# Side-chain changes in a minibinder against DSS4

The target was protein DSS4 from Saccharomycetaceae, possibly just one domain of it, and the binder was a 71-residue minibinder. All structures were generated by a model, and every effect on binding was predicted by scoring them rather than measured.

Target sequence: MVKAICSFEDCRGTIATASKTRTISLPNTVFEKFQLLERREKSAQSQEKHDFLIVEDVWDFDNIGVSRNIRPENDDDPRIEITDENLDEVVTFEHNGNTWTIEKCTRYLICAECDKGPIGIVCQVKNDKGEEKVVYLLSLSSLQLV

Starting design: QSFLSKKLKEYEDKILRVSIDKKKNTVTIELGDMSPEEFYKDVIKMYEEAKKQTGESYREFLKSFVKELLQ

Here is the predicted structure of the unmutated complex.
Amino acid sequence: MVKAICSFEDCRGTIATASKTRTISLPNTVFEKFQLLERREKSAQSQEKHDFLIVEDVWDFDNIGVSRNIRPENDDDPRIEITDENLDEVVTFEHNGNTWTIEKCTRYLICAECDKGPIGIVCQVKNDKGEEKVVYLLSLSSLQLV
Amino acid sequence: QSFLSKKLKEYEDKILRVSIDKKKNTVTIELGDMSPEEFYKDVIKMYEEAKKQTGESYREFLKSFVKELLQ
């Protein structure tokens, strides 16, 4: 059993159980647009994609926070909000035999134990049959796998 | 359900974040300008309405309620 945990040493809260069948790959432009936390600062030129855990039921999280904004470390600084819910390009992924398109992303995911984030995004997606749902996309580049 | 979706839209600017912690079996709702006491009373009214319409339990209501808050 592989766990995704908060990468901050003074926290290490368990966020969710990871599995390859629920892992999707999204382009770096998604990661950059929402300023997702990077566990390591390294040139990403050879890594054009990031792995995300797709979660469809919030009760599958062990610990998660959902917010329209990111609380800064310094309370005097302004909160960071999602100002453009649309992606700059059409982004699709394969999951459970369907092709899904990300229609918009409306909220950040954060670690509820330490308030650090964003570690993911909440998105409305639509498949090739016109079915719509909300999914929680947890950035595995923002977390530690154990 | 859809009645919750419409009701909760009224609180969109008042709820700063929603968190779940399965280990503690807790849901935390962080409010901005609205008092927790006012919000709690409003949530109870929503539950009483849902109970009248569907007969759902408080536990069932809370699951739907939290799901709507997190979308």
């Amino acid at each position: 059993m592989v766990k995704a945990i908060c990468s901050f040493e003074d926290c290490r809260g368990t966020i969710a159980t990871a599995s390859k069948t629920r892992t999707i790959s999204l382009p770096n432009t998604v990661f950059e647009k929402f300023q997702l936390l990077e566990r390591r600062e390294k040139s990403a030129q050879s890594q054009e994609k990031h792995d995300f855990l797709i979660v469809e039921d919030v009760w599958d999280f062990d610990n998660i926070g959902v917010s329209r904004n990111i609380r800064p470390e310094n309370d005097d600084d302004p909160r960071i909000e999602i100002t453009d819910e649309n992606l700059d390009e059409v982004v699709t992924f394969e999951h459970n035999g369907n092709t899904w398109t990300i229609e918009k992303c409306t909220r950040y995911l954060i670690c509820a134990e330490c308030d650090k984030g964003p570690i993911g995004i909440v998105c409305q997606v639509k498949n090739d049959k016109g079915e719509e749902k909300v999914v929680y996309l947890l950035s595995l580049s923002s977390l530690q796998l154990v | 359900q859809s009645f919750l979706s419409k009701k909760l839209k009224e609180y969109e600017d008042k709820i700063l974040r929603v968190s779940i912690d399965k280990k503690k079996n807790t849901v935390t709702i962080e409010l901005g300008d609205m008092s927790p006491e006012e919000f709690y009373k409003d949530v109870i009214k929503m539950y009483e309405e849902a109970k009248k319409q569907t007969g759902e339990s408080y536990r069932e209501f809370l699951k739907s309620f939290v799901k709507e808050l997190l979308q």

The binder laid its first strand alongside a target strand, with V18 and I20 making backbone hydrogen bonds to the target's V66 and I64. Its third helix covered a nonpolar patch, K63 and V66 resting on target W59, and L70 on target V58 and V66. Binder E12, R17 and E30 formed salt bridges with target R68, D115 and R71, respectively. All changes below were made in the binder.

Round 1. I20E+K22N altered the first strand and the following loop. I20 had packed on target V58 and I64, while K22 had lain against D62 and hydrogen-bonded to the backbones of W59 and D62. Computed binding fell sharply, and the starting design was kept. No reliable pose emerged. A carboxylate among nonpolar side chains was a plausible cause, though the shorter residue at 22 may have contributed.

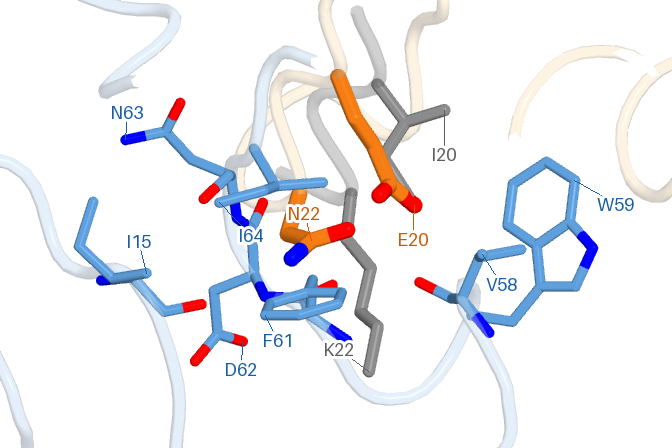
I20E+K22N laid onto the earlier pose near target V58, W59, D62 and I64, with old side chains gray, new ones orange and target residues blue. The close-ups each come from a single predicted structure, whose polar contacts are dashed; the text follows the consensus of the predictions, so the two can differ.

Round 2. R17Q+S19F changed two strand residues. R17 had packed on target S67 and I110 and paired with D115, but lay near the like charge of R71; S19 had only grazed I64, G65 and A112. The variant was superior by the score and became the running best. Q17 hydrogen-bonded to S67, F19 covered G65, I110 and A112, and binder L16 gained a backbone pairing with R68. Relief of repulsion, added packing or the new hydrogen bonds could each have helped.

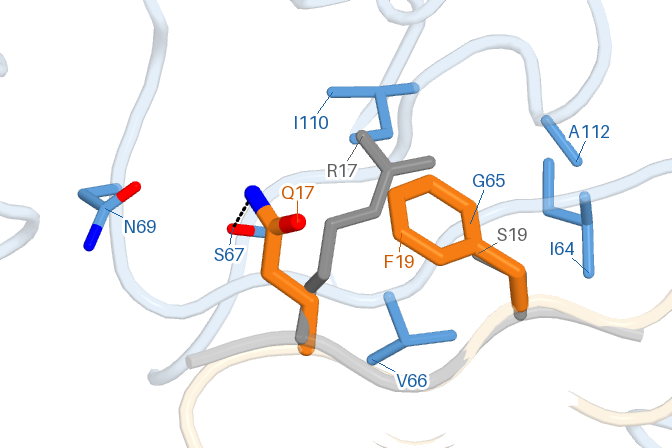
R17Q+S19F beside target G65, S67, I110 and A112.

Round 3. In I15L+K22F, the first residue had scarcely reached target R68, whereas K22 had packed on F61 and D62 and hydrogen-bonded to the backbones of W59 and F61. Computed binding went down, and the pair was dropped. L15 gained a backbone hydrogen bond to R68. F22 packed on W59, F61 and D62 but lost the bonds to W59 and F61. A rigid ring may have suited this loop poorly, although its effect was not separated from that of I15L.

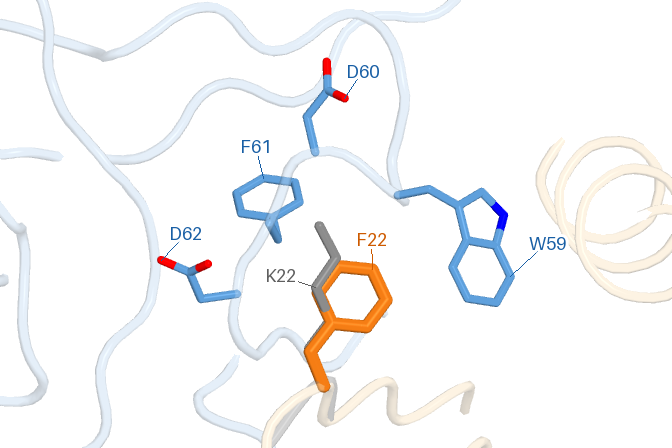
K22F against target W59, F61 and D62.

Round 4. D21N+K67R replaced a strand aspartate near the like charge of target E113, and a third-helix lysine that packed on D57 and W59 and formed a salt bridge with D57. Computed binding went up, making this the running best. N21 hydrogen-bonded to E113, and R67 kept the lysine's contacts. Turning a repulsion into a hydrogen bond was a likely benefit, but arginine's flat charged group may also have suited its site.

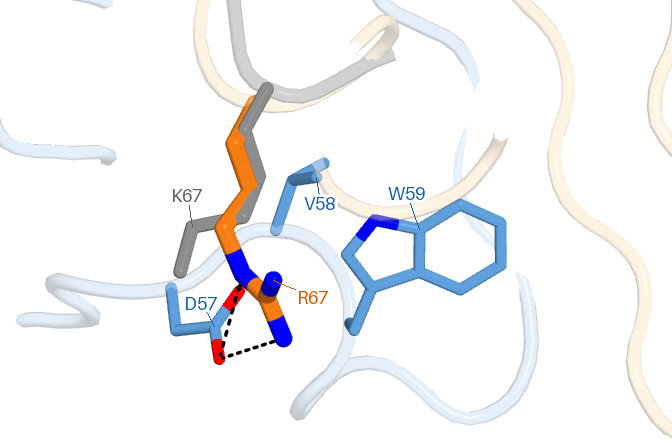
K67R beside target D57, V58 and W59.

Round 5. L16V+Q17K returned to the first strand, where L16 paired with the backbone of target R68 and Q17 hydrogen-bonded to S67 and N69. The score was essentially unchanged, so the running best stood. V16 preserved the backbone pairing. K17 gave up the glutamine's hydrogen bonds for packing on I110 and a salt bridge with D115, while approaching the positive R71 and R79. Attraction and repulsion may have roughly cancelled.

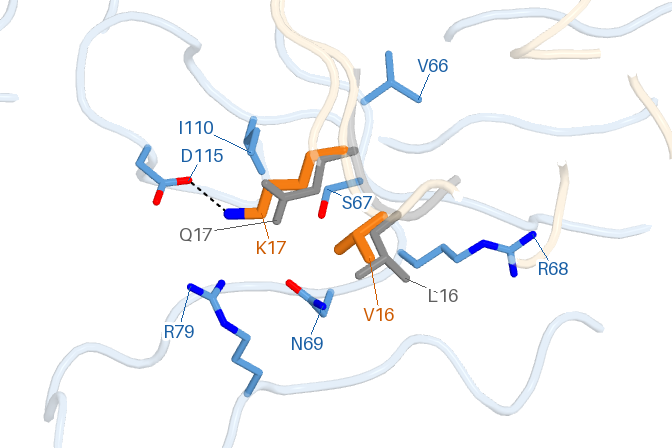
L16V+Q17K among target S67, R68, N69, R79 and D115.

Round 6. L16V+I20R combined the same valine with a change at I20, which now packed on target V58 and W59. This design was inferior by the score and was set aside. R20 kept the backbone pairing with I64 and touched W59, but lost V58. V16 bonded to S67 instead of R68, and binder V27 left W59. Since L16V had been tolerated alongside Q17K, the charge at the nonpolar site was the likelier cause.

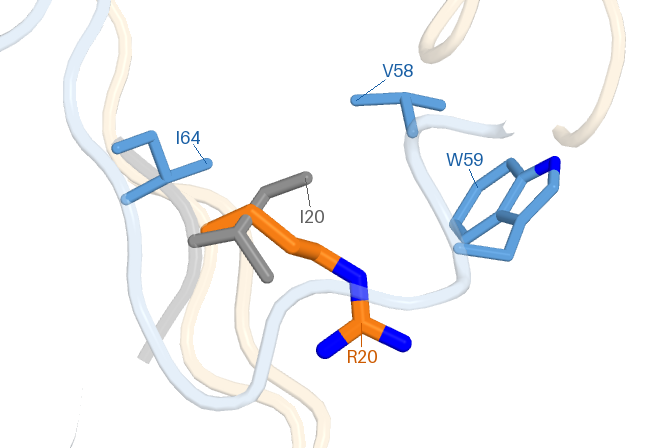
I20R near target V58, W59 and I64.

Round 7. D13M changed a first-helix residue with no lasting target contact. Computed binding held about level, and the change was not kept. The methionine only brushed target R68, apparently finding no surface on which to bury itself.

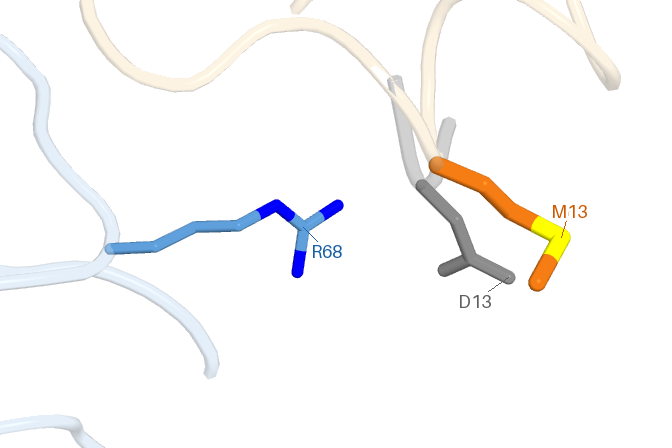
D13M near target R68.

Round 8. E12A shortened a first-helix residue that by now met target R68 through a backbone hydrogen bond. The variant was about equal by the score, leaving the running best in place. A12 made the same bond, which suggested that the glutamate side chain contributed little in this pose.

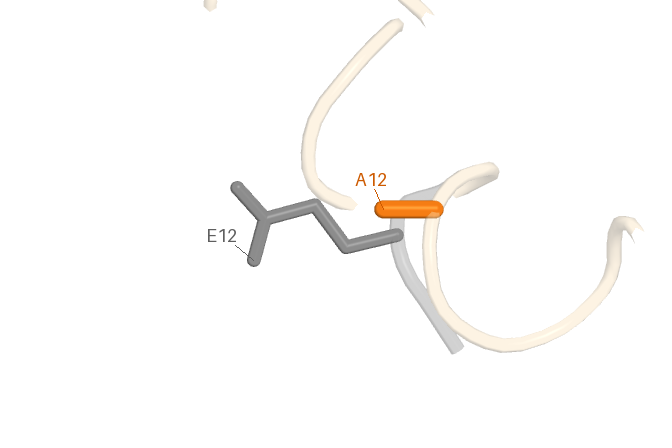
E12A, with no target residue close enough to be drawn.

Round 9. F19S removed the ring that packed on target G65, I110 and A112, restoring the original serine. Computed binding rose, and this became the running best. S19 made only glancing contacts, while binder L16 regained a backbone hydrogen bond to S67 and Q17 lost its bond to N69. The contacts did not readily explain the gain; perhaps the ring had crowded the paired strands. In hindsight, R17Q was the more probable source of the improvement in round 2.

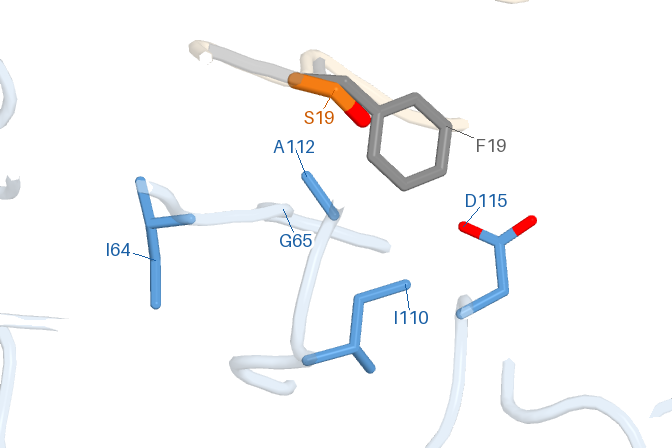
F19S facing target I64, G65, I110 and A112.

Round 10. K24I+K63N replaced two lysines. K24, in a loop, had formed a salt bridge with target E113, and K63 had packed on W59 and made a backbone hydrogen bond to it. The result was far inferior by the score and was discarded. I24 had no lasting contact, N63 hardly reached W59, and binder E12 and L16 lost their backbone bonds to R68. Losing both a charge pair and a long chain across the tryptophan probably loosened the interface, in unknown shares.

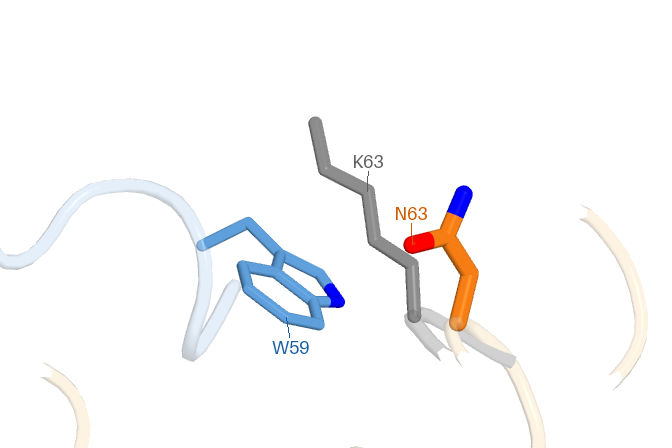
K63N beside target W59.

Round 11. S19F+R67D changed the lightly touching serine and the arginine that paired with target D57 and packed on W59. Computed binding dropped steeply, and neither change was retained. F19 again covered G65, I110 and A112. D67 hydrogen-bonded to W59 but placed a negative charge beside D57, and binder K63 lost its hydrogen bond to W59. Round 9 had already counted against the phenylalanine, and exchanging a salt bridge for repulsion probably deepened the loss.

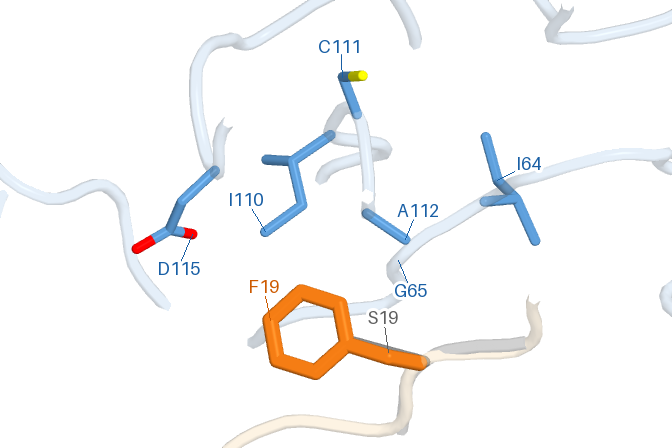
S19F near target G65, I110 and A112.

Round 12. P36G changed a second-helix proline that made no regular contact with the target. The score hardly moved, and the proline stayed. Glycine made no such contact either, consistent with a position outside the interface.

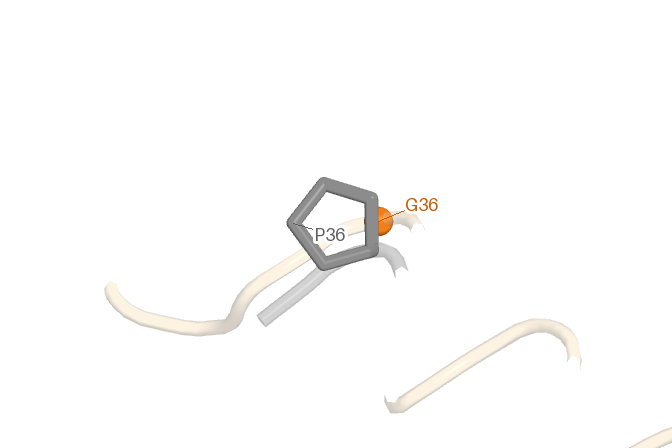
P36G, with no target residue near enough to be shown.

Round 13. I15F+I20Y introduced two aromatic residues, one where I15 grazed target R68 and one where I20 packed on V58 and W59. Computed binding went down, so the running best was unchanged. F15 only skimmed N69. Y20 kept W59 and the backbone pairing with I64 but lost V58, as arginine had. Binder E12 and L16 also lost their backbone bonds to R68, despite new contacts elsewhere. The tyrosine may have fitted less snugly than isoleucine, though either ring could have shifted the strand.

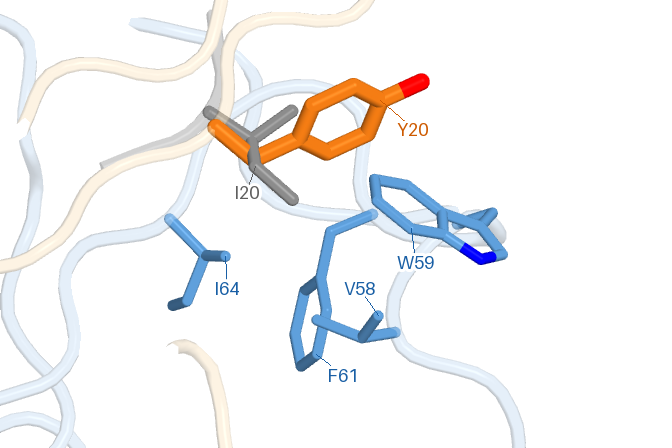
I20Y near target V58, W59, F61 and I64.

Round 14. E10K+E12R+K22L altered the first helix and the loop after the first strand. E10 had no lasting contact, E12 made a backbone hydrogen bond to target R68, and K22 packed on F61 and D62 and bonded to the backbone of W59. The variant was superior by the score and took over as the running best. K10 remained clear of the target, R12 kept the backbone bond, and L22 packed on W59 and D62 while still pairing with the D62 backbone. Binder D13 gained a salt bridge with R68, and I15 a backbone hydrogen bond to it. Leucine's packing and these added links were both plausible contributors, but no change was tested alone.

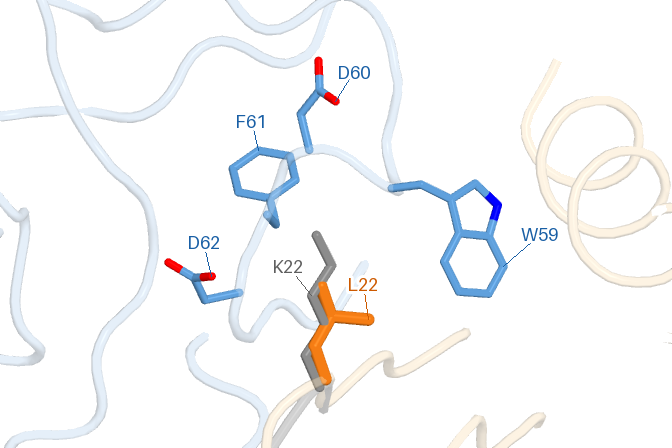
K22L against target W59, F61 and D62.

Round 15. E30Q+K63S changed a second-strand glutamate that formed salt bridges with target R71 and R79, and the lysine lying on W59. This proved inferior by the score and was not carried forward. Q30 had no lasting contact, while S63 kept the backbone hydrogen bond to W59 but no longer packed on it. Either loss could have accounted for the decline.

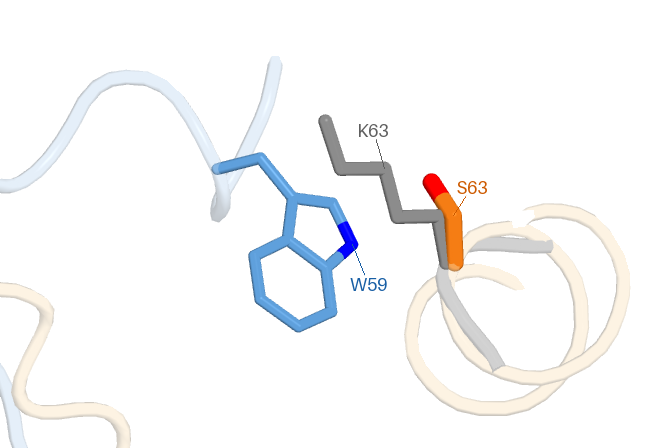
K63S beside target W59.

Round 16. D13E lengthened the aspartate that now formed a salt bridge with target R68. Computed binding stayed about the same, and D13 was retained. E13 only brushed R68, suggesting that this salt bridge added little.

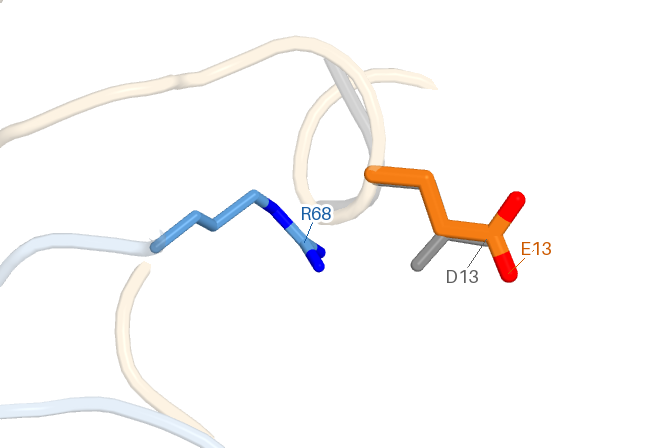
D13E near target R68.

The best design overall was that of round 14, carrying E10K+E12R+R17Q+D21N+K22L+K67R. It was far superior to the start by the score, and its interface was predicted with confidence.

Final design: QSFLSKKLKKYRDKILQVSINLKKNTVTIELGDMSPEEFYKDVIKMYEEAKKQTGESYREFLKSFVRELLQ

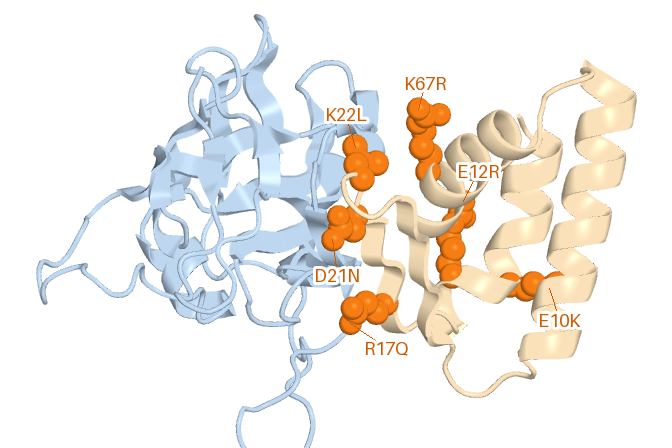
The whole final complex, with the target pale blue, the binder pale orange and side chains that differ from the start as orange spheres.

Against this target, the predictions favored a binder strand paired with the target backbone from D62 to R68, through binder positions 16, 18, 20 and 22, and close packing around target V58 and W59. That packing came from isoleucine at binder 20, leucine at 22, V27, V66, L70 and the long chains of K63 and R67. Position 19 did better with serine than with phenylalanine, despite fewer contacts.

Around this core, the favored designs matched the target's charges: arginine at binder 67 for D57, lysine at 24 and neutral asparagine at 21 for E113, and glutamate at 30 for R71 and R79. Glutamine at 17 suited the mixed charges near target S67, although lysine was tolerated. Single changes at binder 12, 13 and 36 made little difference. The predictions argued against a ring at 19 and, less firmly because these came in pairs, against charged or aromatic residues at 20, phenylalanine at 22, short side chains at 63, an acid at 67, and removal of the charges at 24 and 30.